Scientist: The target is a DUF5753 domain-containing protein from Actinomadura. Its site lies on helices and mixes hydrophobic side chains with polar and charged ones, several of them acidic.

The target sequence is: MLDEAFALEQFFEALHPRIVEEAGLSPGFAEFTEAEAEAGVIRSYENFLINDLFQTEDYARAVLRGGRPSNEVDRLVAVRAERQEILRQDTPPLVVGLLDSSTLRRPFGGREVMRAQLEHLLTLADLPHVHLHLIPEDAALSPGGAFTLLGSADGADSAYAESAGGSGRLVNDAACVTELDRLLDLIRSKALNAEDSQVAVLKALEEL

The starting binder, a nanobody, is: EVQLVESGGGLVQAGGSLRLSCVASGIIRGIGVMAWYRQPPGNERDWVATIAGGLTAYADSVKGRFTVSRDNAKNTLYLQMNSLEPEDTATYYCWDAPREIWGQGTLVTVSS

How do they meet?

Colleague: The structures, and whether a swap strengthens, weakens or preserves binding, are computed rather than measured. Numbering runs sequentially along each chain, with no antibody scheme. The binder's CDR2 lies against target L122 and the stretch from Q198 to E206, while CDR1 and CDR3 meet target T123. Binder T50 and W95 hydrogen-bond to target E119, and framework residues W47 and K63 also reach the site.

Scientist: Where does G to R at binder position 32 land relative to the start?

Colleague: Below it in predicted binding. This CDR1 glycine only grazes target D126, whereas arginine rests against it and forms a salt bridge. That looks favorable, so the contacts don't explain the loss. The starting sequence remains our working design.

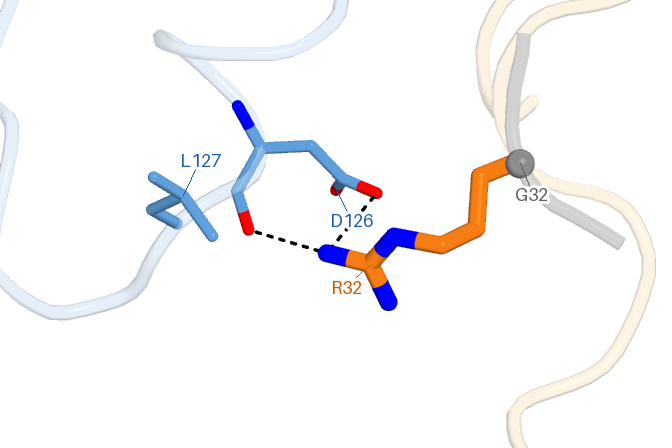
G to R at position 32, with the old side chain gray, the new one orange, and target D126 and L127 blue. Each close-up shows one of several predicted models, with close polar atoms joined by dashes; a bond that most other predictions lack is treated as absent in the text.

Scientist: Before I order A to V at position 97, does it hurt binding?

Colleague: No, it's predicted to help. Alanine in CDR3 hardly reaches target E119 and T123, and valine sits against both. Binder T50 also gains contact with target L205, though binder W95 loses its hydrogen bond to E119. The extra methyl groups probably fill spare room. V97 joins the working design.

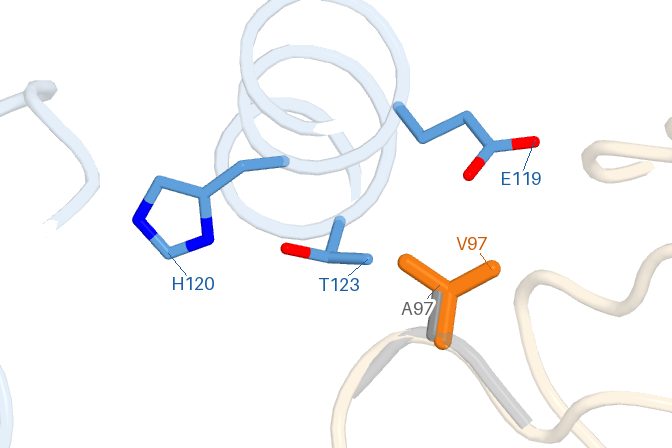
A to V at position 97, with target E119, H120 and T123.

Scientist: Would A to P at position 57 make it bind any differently?

Colleague: Yes, far more weakly, by prediction. This CDR2 alanine nestles against target L202 and E206. Proline yields no reliable bound structure, so its contacts are unknown. Its ring may crowd the spot or strain the backbone.

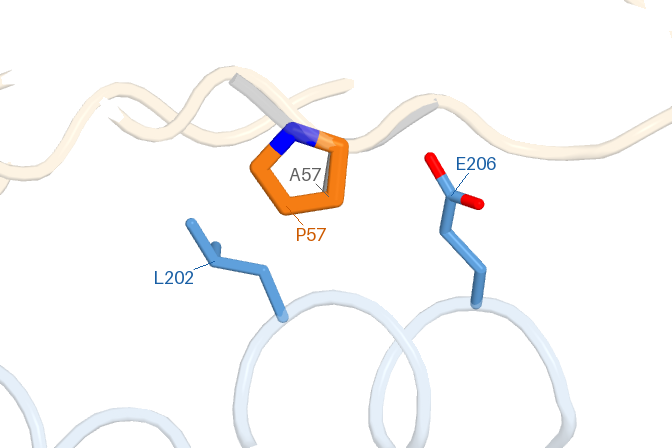
A to P at position 57, overlaid on the earlier pose, with target L202 and E206.

Scientist: Where does A to I at position 52 land against the working design?

Colleague: Below it, as computed. Alanine in CDR2 touches target L122, and isoleucine adds D126 and L202. Pressing a hydrophobic group against the charged aspartate may cost more than the added contact earns.

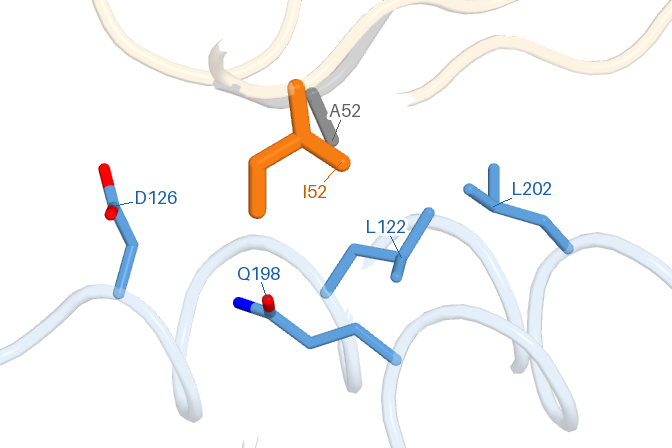
A to I at position 52, with target L122, D126, Q198 and L202.

Scientist: Before T to G at position 56 goes on the order sheet, does binding suffer?

Colleague: No, predicted binding improves. Threonine in CDR2 only brushes target L202 and E206, and glycine just E206. Next door, binder A57 gains contact with target L205, while binder L55 leaves target Q198 and V199. Glycine's backbone freedom may let the loop settle better. G56 is carried forward with V97.

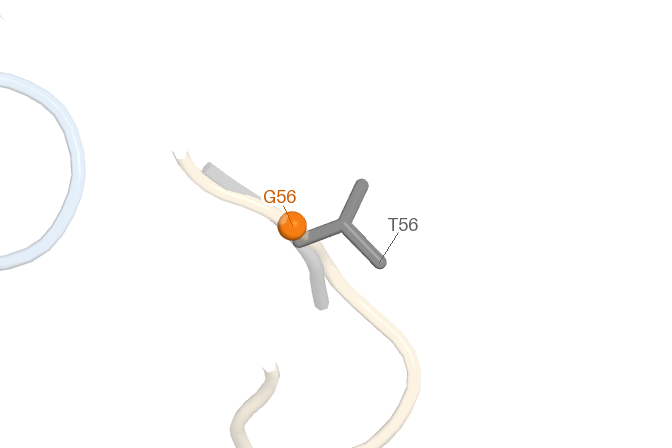
T to G at position 56, with no target residue near enough to draw.

Scientist: Would V to D at position 97 change binding?

Colleague: Yes, it's expected to weaken. In the working design, valine leans on target E119. Aspartate keeps that contact and hydrogen-bonds to target T123, but puts a negative charge beside E119's. Binder A57 also loses target L205. Repulsion plausibly outweighs the new bond, and valine stays.

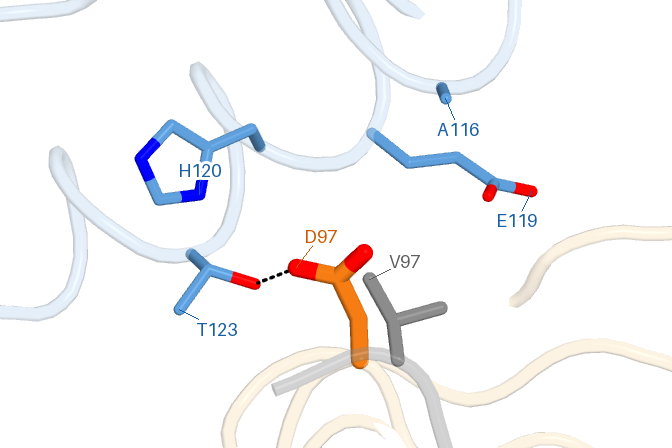
V to D at position 97, with target A116, E119, H120 and T123.

Scientist: How does Y to F at position 58 compare with the working design?

Colleague: On par, in the predictions. Both residues hydrogen-bond to target E206 through the CDR2 backbone, which is presumably why the hydroxyl is dispensable. The working design keeps tyrosine.

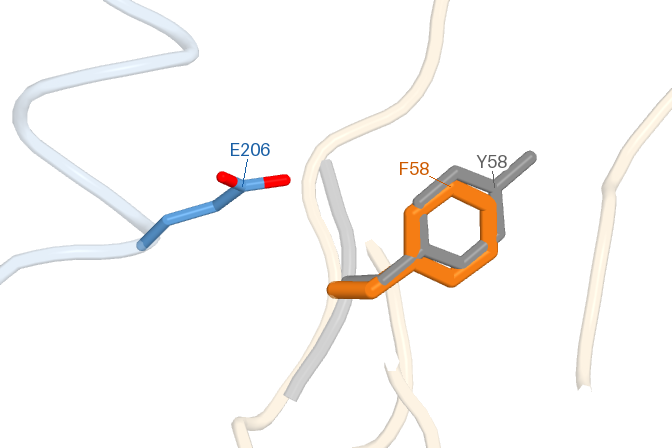
Y to F at position 58, with target E206.

Scientist: If I order A to K at position 57, am I hurting binding?

Colleague: Yes, predicted binding suffers badly. Alanine now fits against target L202, L205 and E206, while the lysine variant can't be placed with confidence. Lysine might seem a partner for E206, but the space is probably too tight.

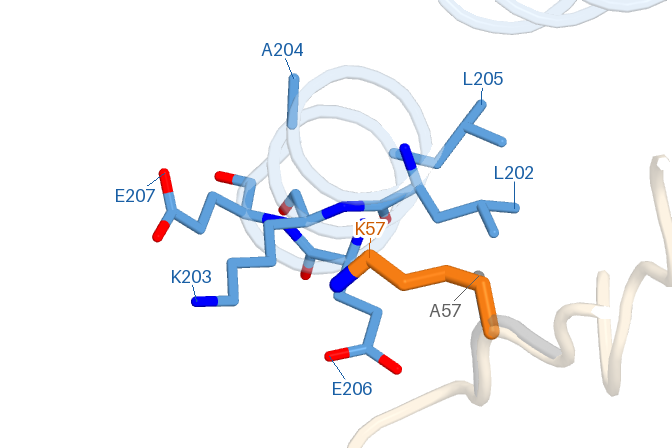
A to K at position 57, overlaid on the earlier pose, with target residues including L202, L205 and E206.

Scientist: Would T to P at position 50 leave binding any different?

Colleague: Yes, it's computed to be much weaker. This CDR2 threonine hydrogen-bonds to target E119 and lies against both E119 and L205. No dependable arrangement emerges for proline. It has neither a hydroxyl nor a backbone NH, so it may forfeit that bond and distort the strand.

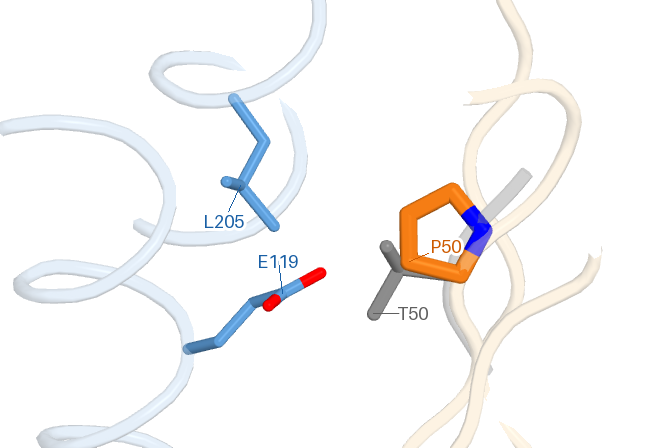
T to P at position 50, overlaid on the earlier pose, with target E119 and L205.

Scientist: Where does a step from G to I at position 56 land?

Colleague: Below the working design, as modelled. Glycine skims target E206, and isoleucine merely skims that and L202. Binder L55 regains target V199, but binder A57 loses target L205, suggesting the swap acts through its neighbors.

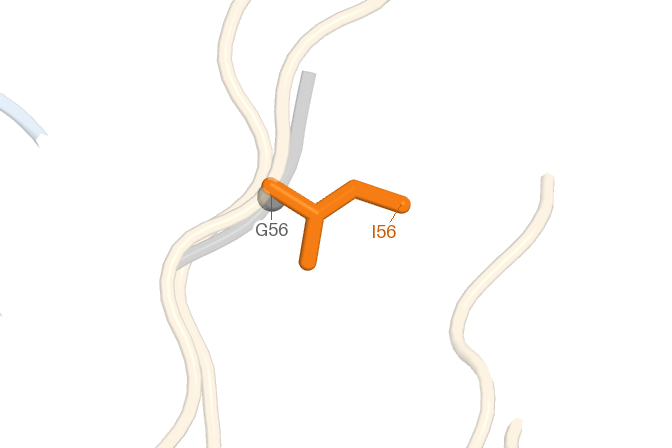
G to I at position 56, with no target residue near enough to draw.

Scientist: Before I order A to H at position 57, is it harmful?

Colleague: Yes, the predicted loss is large. Alanine's methyl tucks among target L202, L205 and E206, and histidine gives no trustworthy complex. Its ring likely needs more room than those residues leave.

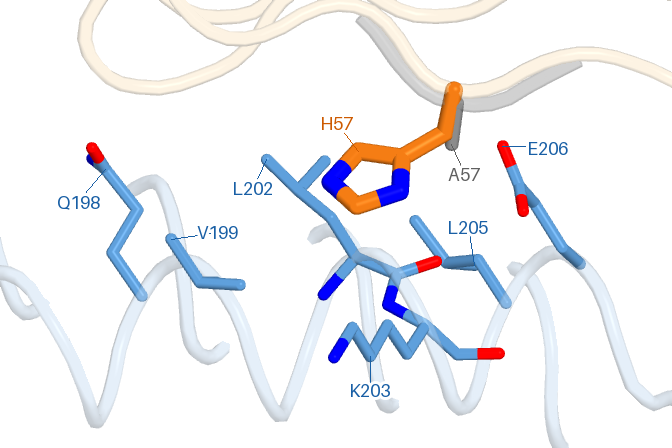
A to H at position 57, overlaid on the earlier pose, with target residues including L202, L205 and E206.

Scientist: Would G to L at position 56 alter binding?

Colleague: Yes, it's predicted to fall sharply. Leucine adds only a faint touch of target L202 to glycine's brush with E206. Binder Y37 gains target R115 and a hydrogen bond to E119, and binder L55 regains target Q198. But binder T50 no longer sits snugly on E119, nor binder A57 on target L205. Those losses seem to matter more.

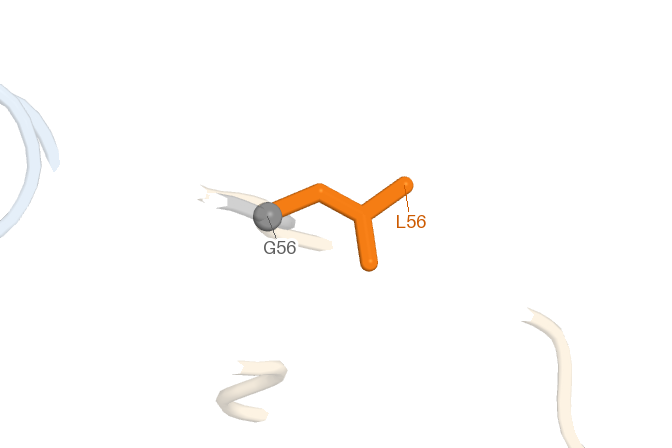
G to L at position 56, with no target residue near enough to draw.

Scientist: Where does L to M at position 55 stand?

Colleague: Level with the working design in computed binding. Leucine in CDR2 rests on target L202, and methionine on V199 instead. One hydrophobic contact apparently substitutes for another. Leucine stays.

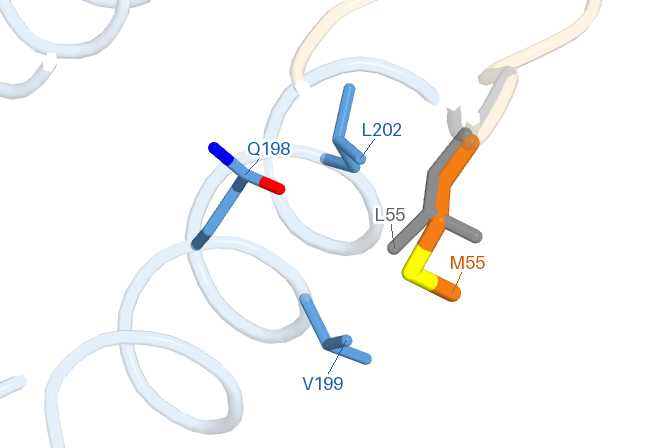
L to M at position 55, with target Q198, V199 and L202.

Scientist: Suppose I order A to L at position 57. Does binding suffer?

Colleague: Yes, severely, according to the prediction. Alanine's contacts with target L202, L205 and E206 give way to an uncertain placement. Leucine should suit the two target leucines chemically, yet fares like proline, lysine and histidine, which points to size as the limit.

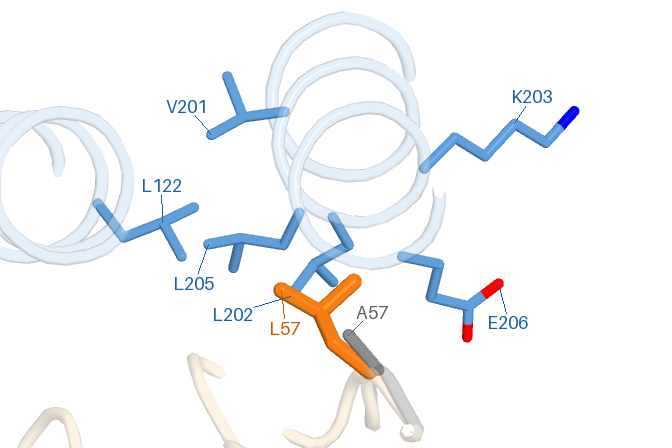
A to L at position 57, overlaid on the earlier pose, with target residues including L202, L205 and E206.

Scientist: Would L to R at position 55 make a difference to binding?

Colleague: No, essentially none is predicted. Arginine keeps leucine's contact with target L202, adds V199 and E195, forms a salt bridge with E195 and hydrogen-bonds to Q198. The cost of desolvating and ordering a long, charged side chain may cancel those gains. The swap isn't kept.

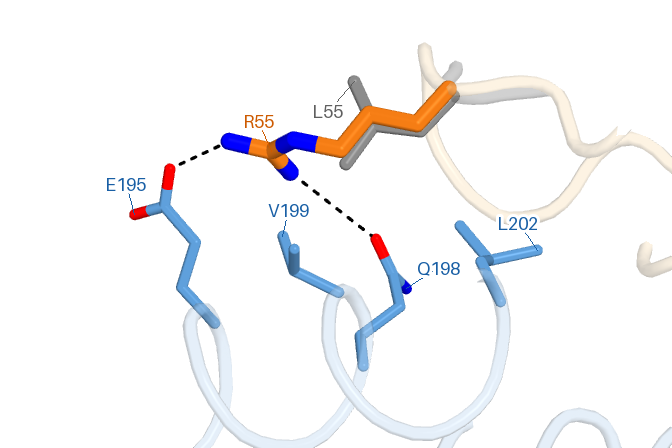
L to R at position 55, with target E195, Q198, V199 and L202.

Scientist: Where does G to K at position 56 come out?

Colleague: Far below the working design in predicted binding. Like glycine, lysine scarcely reaches target E206, forming no salt bridge, and it only grazes L202. Binder Y37 gains a hydrogen bond to target E119, and binder L55 regains target Q198 and V199. As with leucine, though, binder T50 loses its close fit on E119, and binder A57 loses target L205.

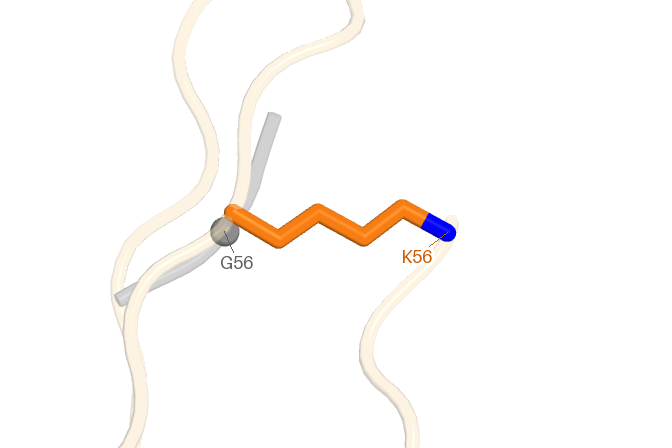
G to K at position 56, with no target residue near enough to draw.

Scientist: Before I add V to I at position 33 to the order, does it hurt?

Colleague: Yes, computed binding drops steeply. Either residue at this CDR1 position lies against target L122 and T123. Elsewhere, binder A52 gains target Q198 and binder L55 loses target L202. The extra carbon may nudge the binder out of place, but the contacts don't explain so large a drop.

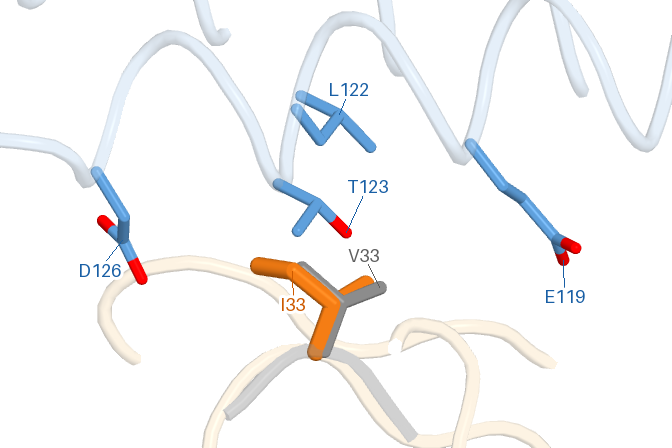
V to I at position 33, with target E119, L122, T123 and D126.

Scientist: Would G to Y at position 56 bind any differently from the working design?

Colleague: Yes, more weakly, as modelled. Tyrosine makes only glancing contact with target E206, as glycine does, and with L202. Binder L55 recovers target Q198 and V199, while binder T50 and A57 lose their packing against target E119 and L205, respectively. Again the loop seems to fit best with glycine, though bulk alone doesn't explain why tyrosine costs less than leucine or lysine.

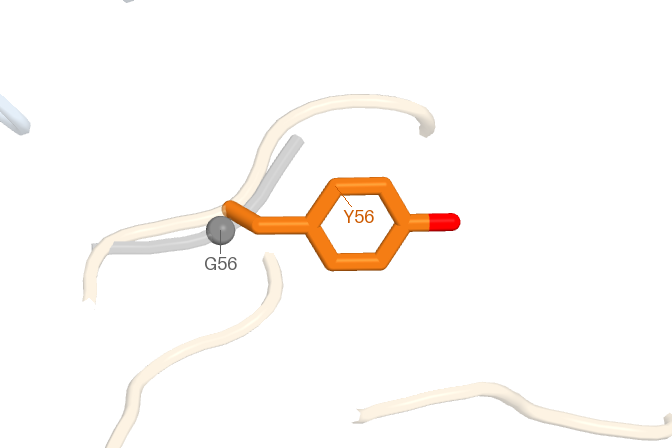
G to Y at position 56, with no target residue near enough to draw.

Scientist: Which design comes out best overall?

Colleague: The one carrying A to V at position 97 and T to G at position 56. Its predicted binding is far better than the start's, and its interface is modelled with confidence.

Its sequence is: EVQLVESGGGLVQAGGSLRLSCVASGIIRGIGVMAWYRQPPGNERDWVATIAGGLGAYADSVKGRFTVSRDNAKNTLYLQMNSLEPEDTATYYCWDVPREIWGQGTLVTVSS

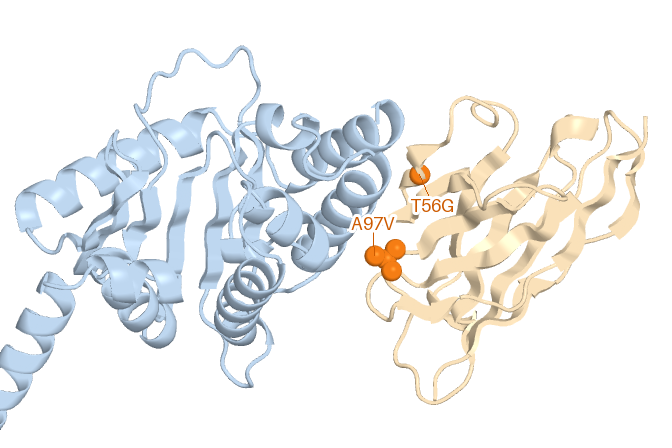
The whole final complex, with the target pale blue, the binder pale orange and the side chains that differ from the start as orange spheres.

Scientist: So what does this target want from a binder?

Colleague: The predictions favor compact side chains fitted closely to its helices. Binder V33 and A52 cover target L122, with V33 and P98 against target T123, and isoleucine is disfavored at both 33 and 52. Beside target E119, they favor a hydrogen-bonding threonine over proline at binder position 50, and valine over alanine or a like-charged aspartate at 97.

Against target L202, L205 and E206, they favor a small alanine at binder position 57, preceded by glycine, the only residue tried at 56 with which A57 reaches L205. Target E206 also takes a salt bridge from binder K63 and a backbone hydrogen bond from binder position 58, while binder W47 lies against target R115 and E206. No step tests W47, K63 or P98, so their roles rest on contacts alone.

There is latitude at 55, for leucine, methionine or arginine, and at 58, for tyrosine or phenylalanine. The predictions argue against anything larger at 56 or 57, and against assuming that an added salt bridge or hydrogen bond makes a better binder.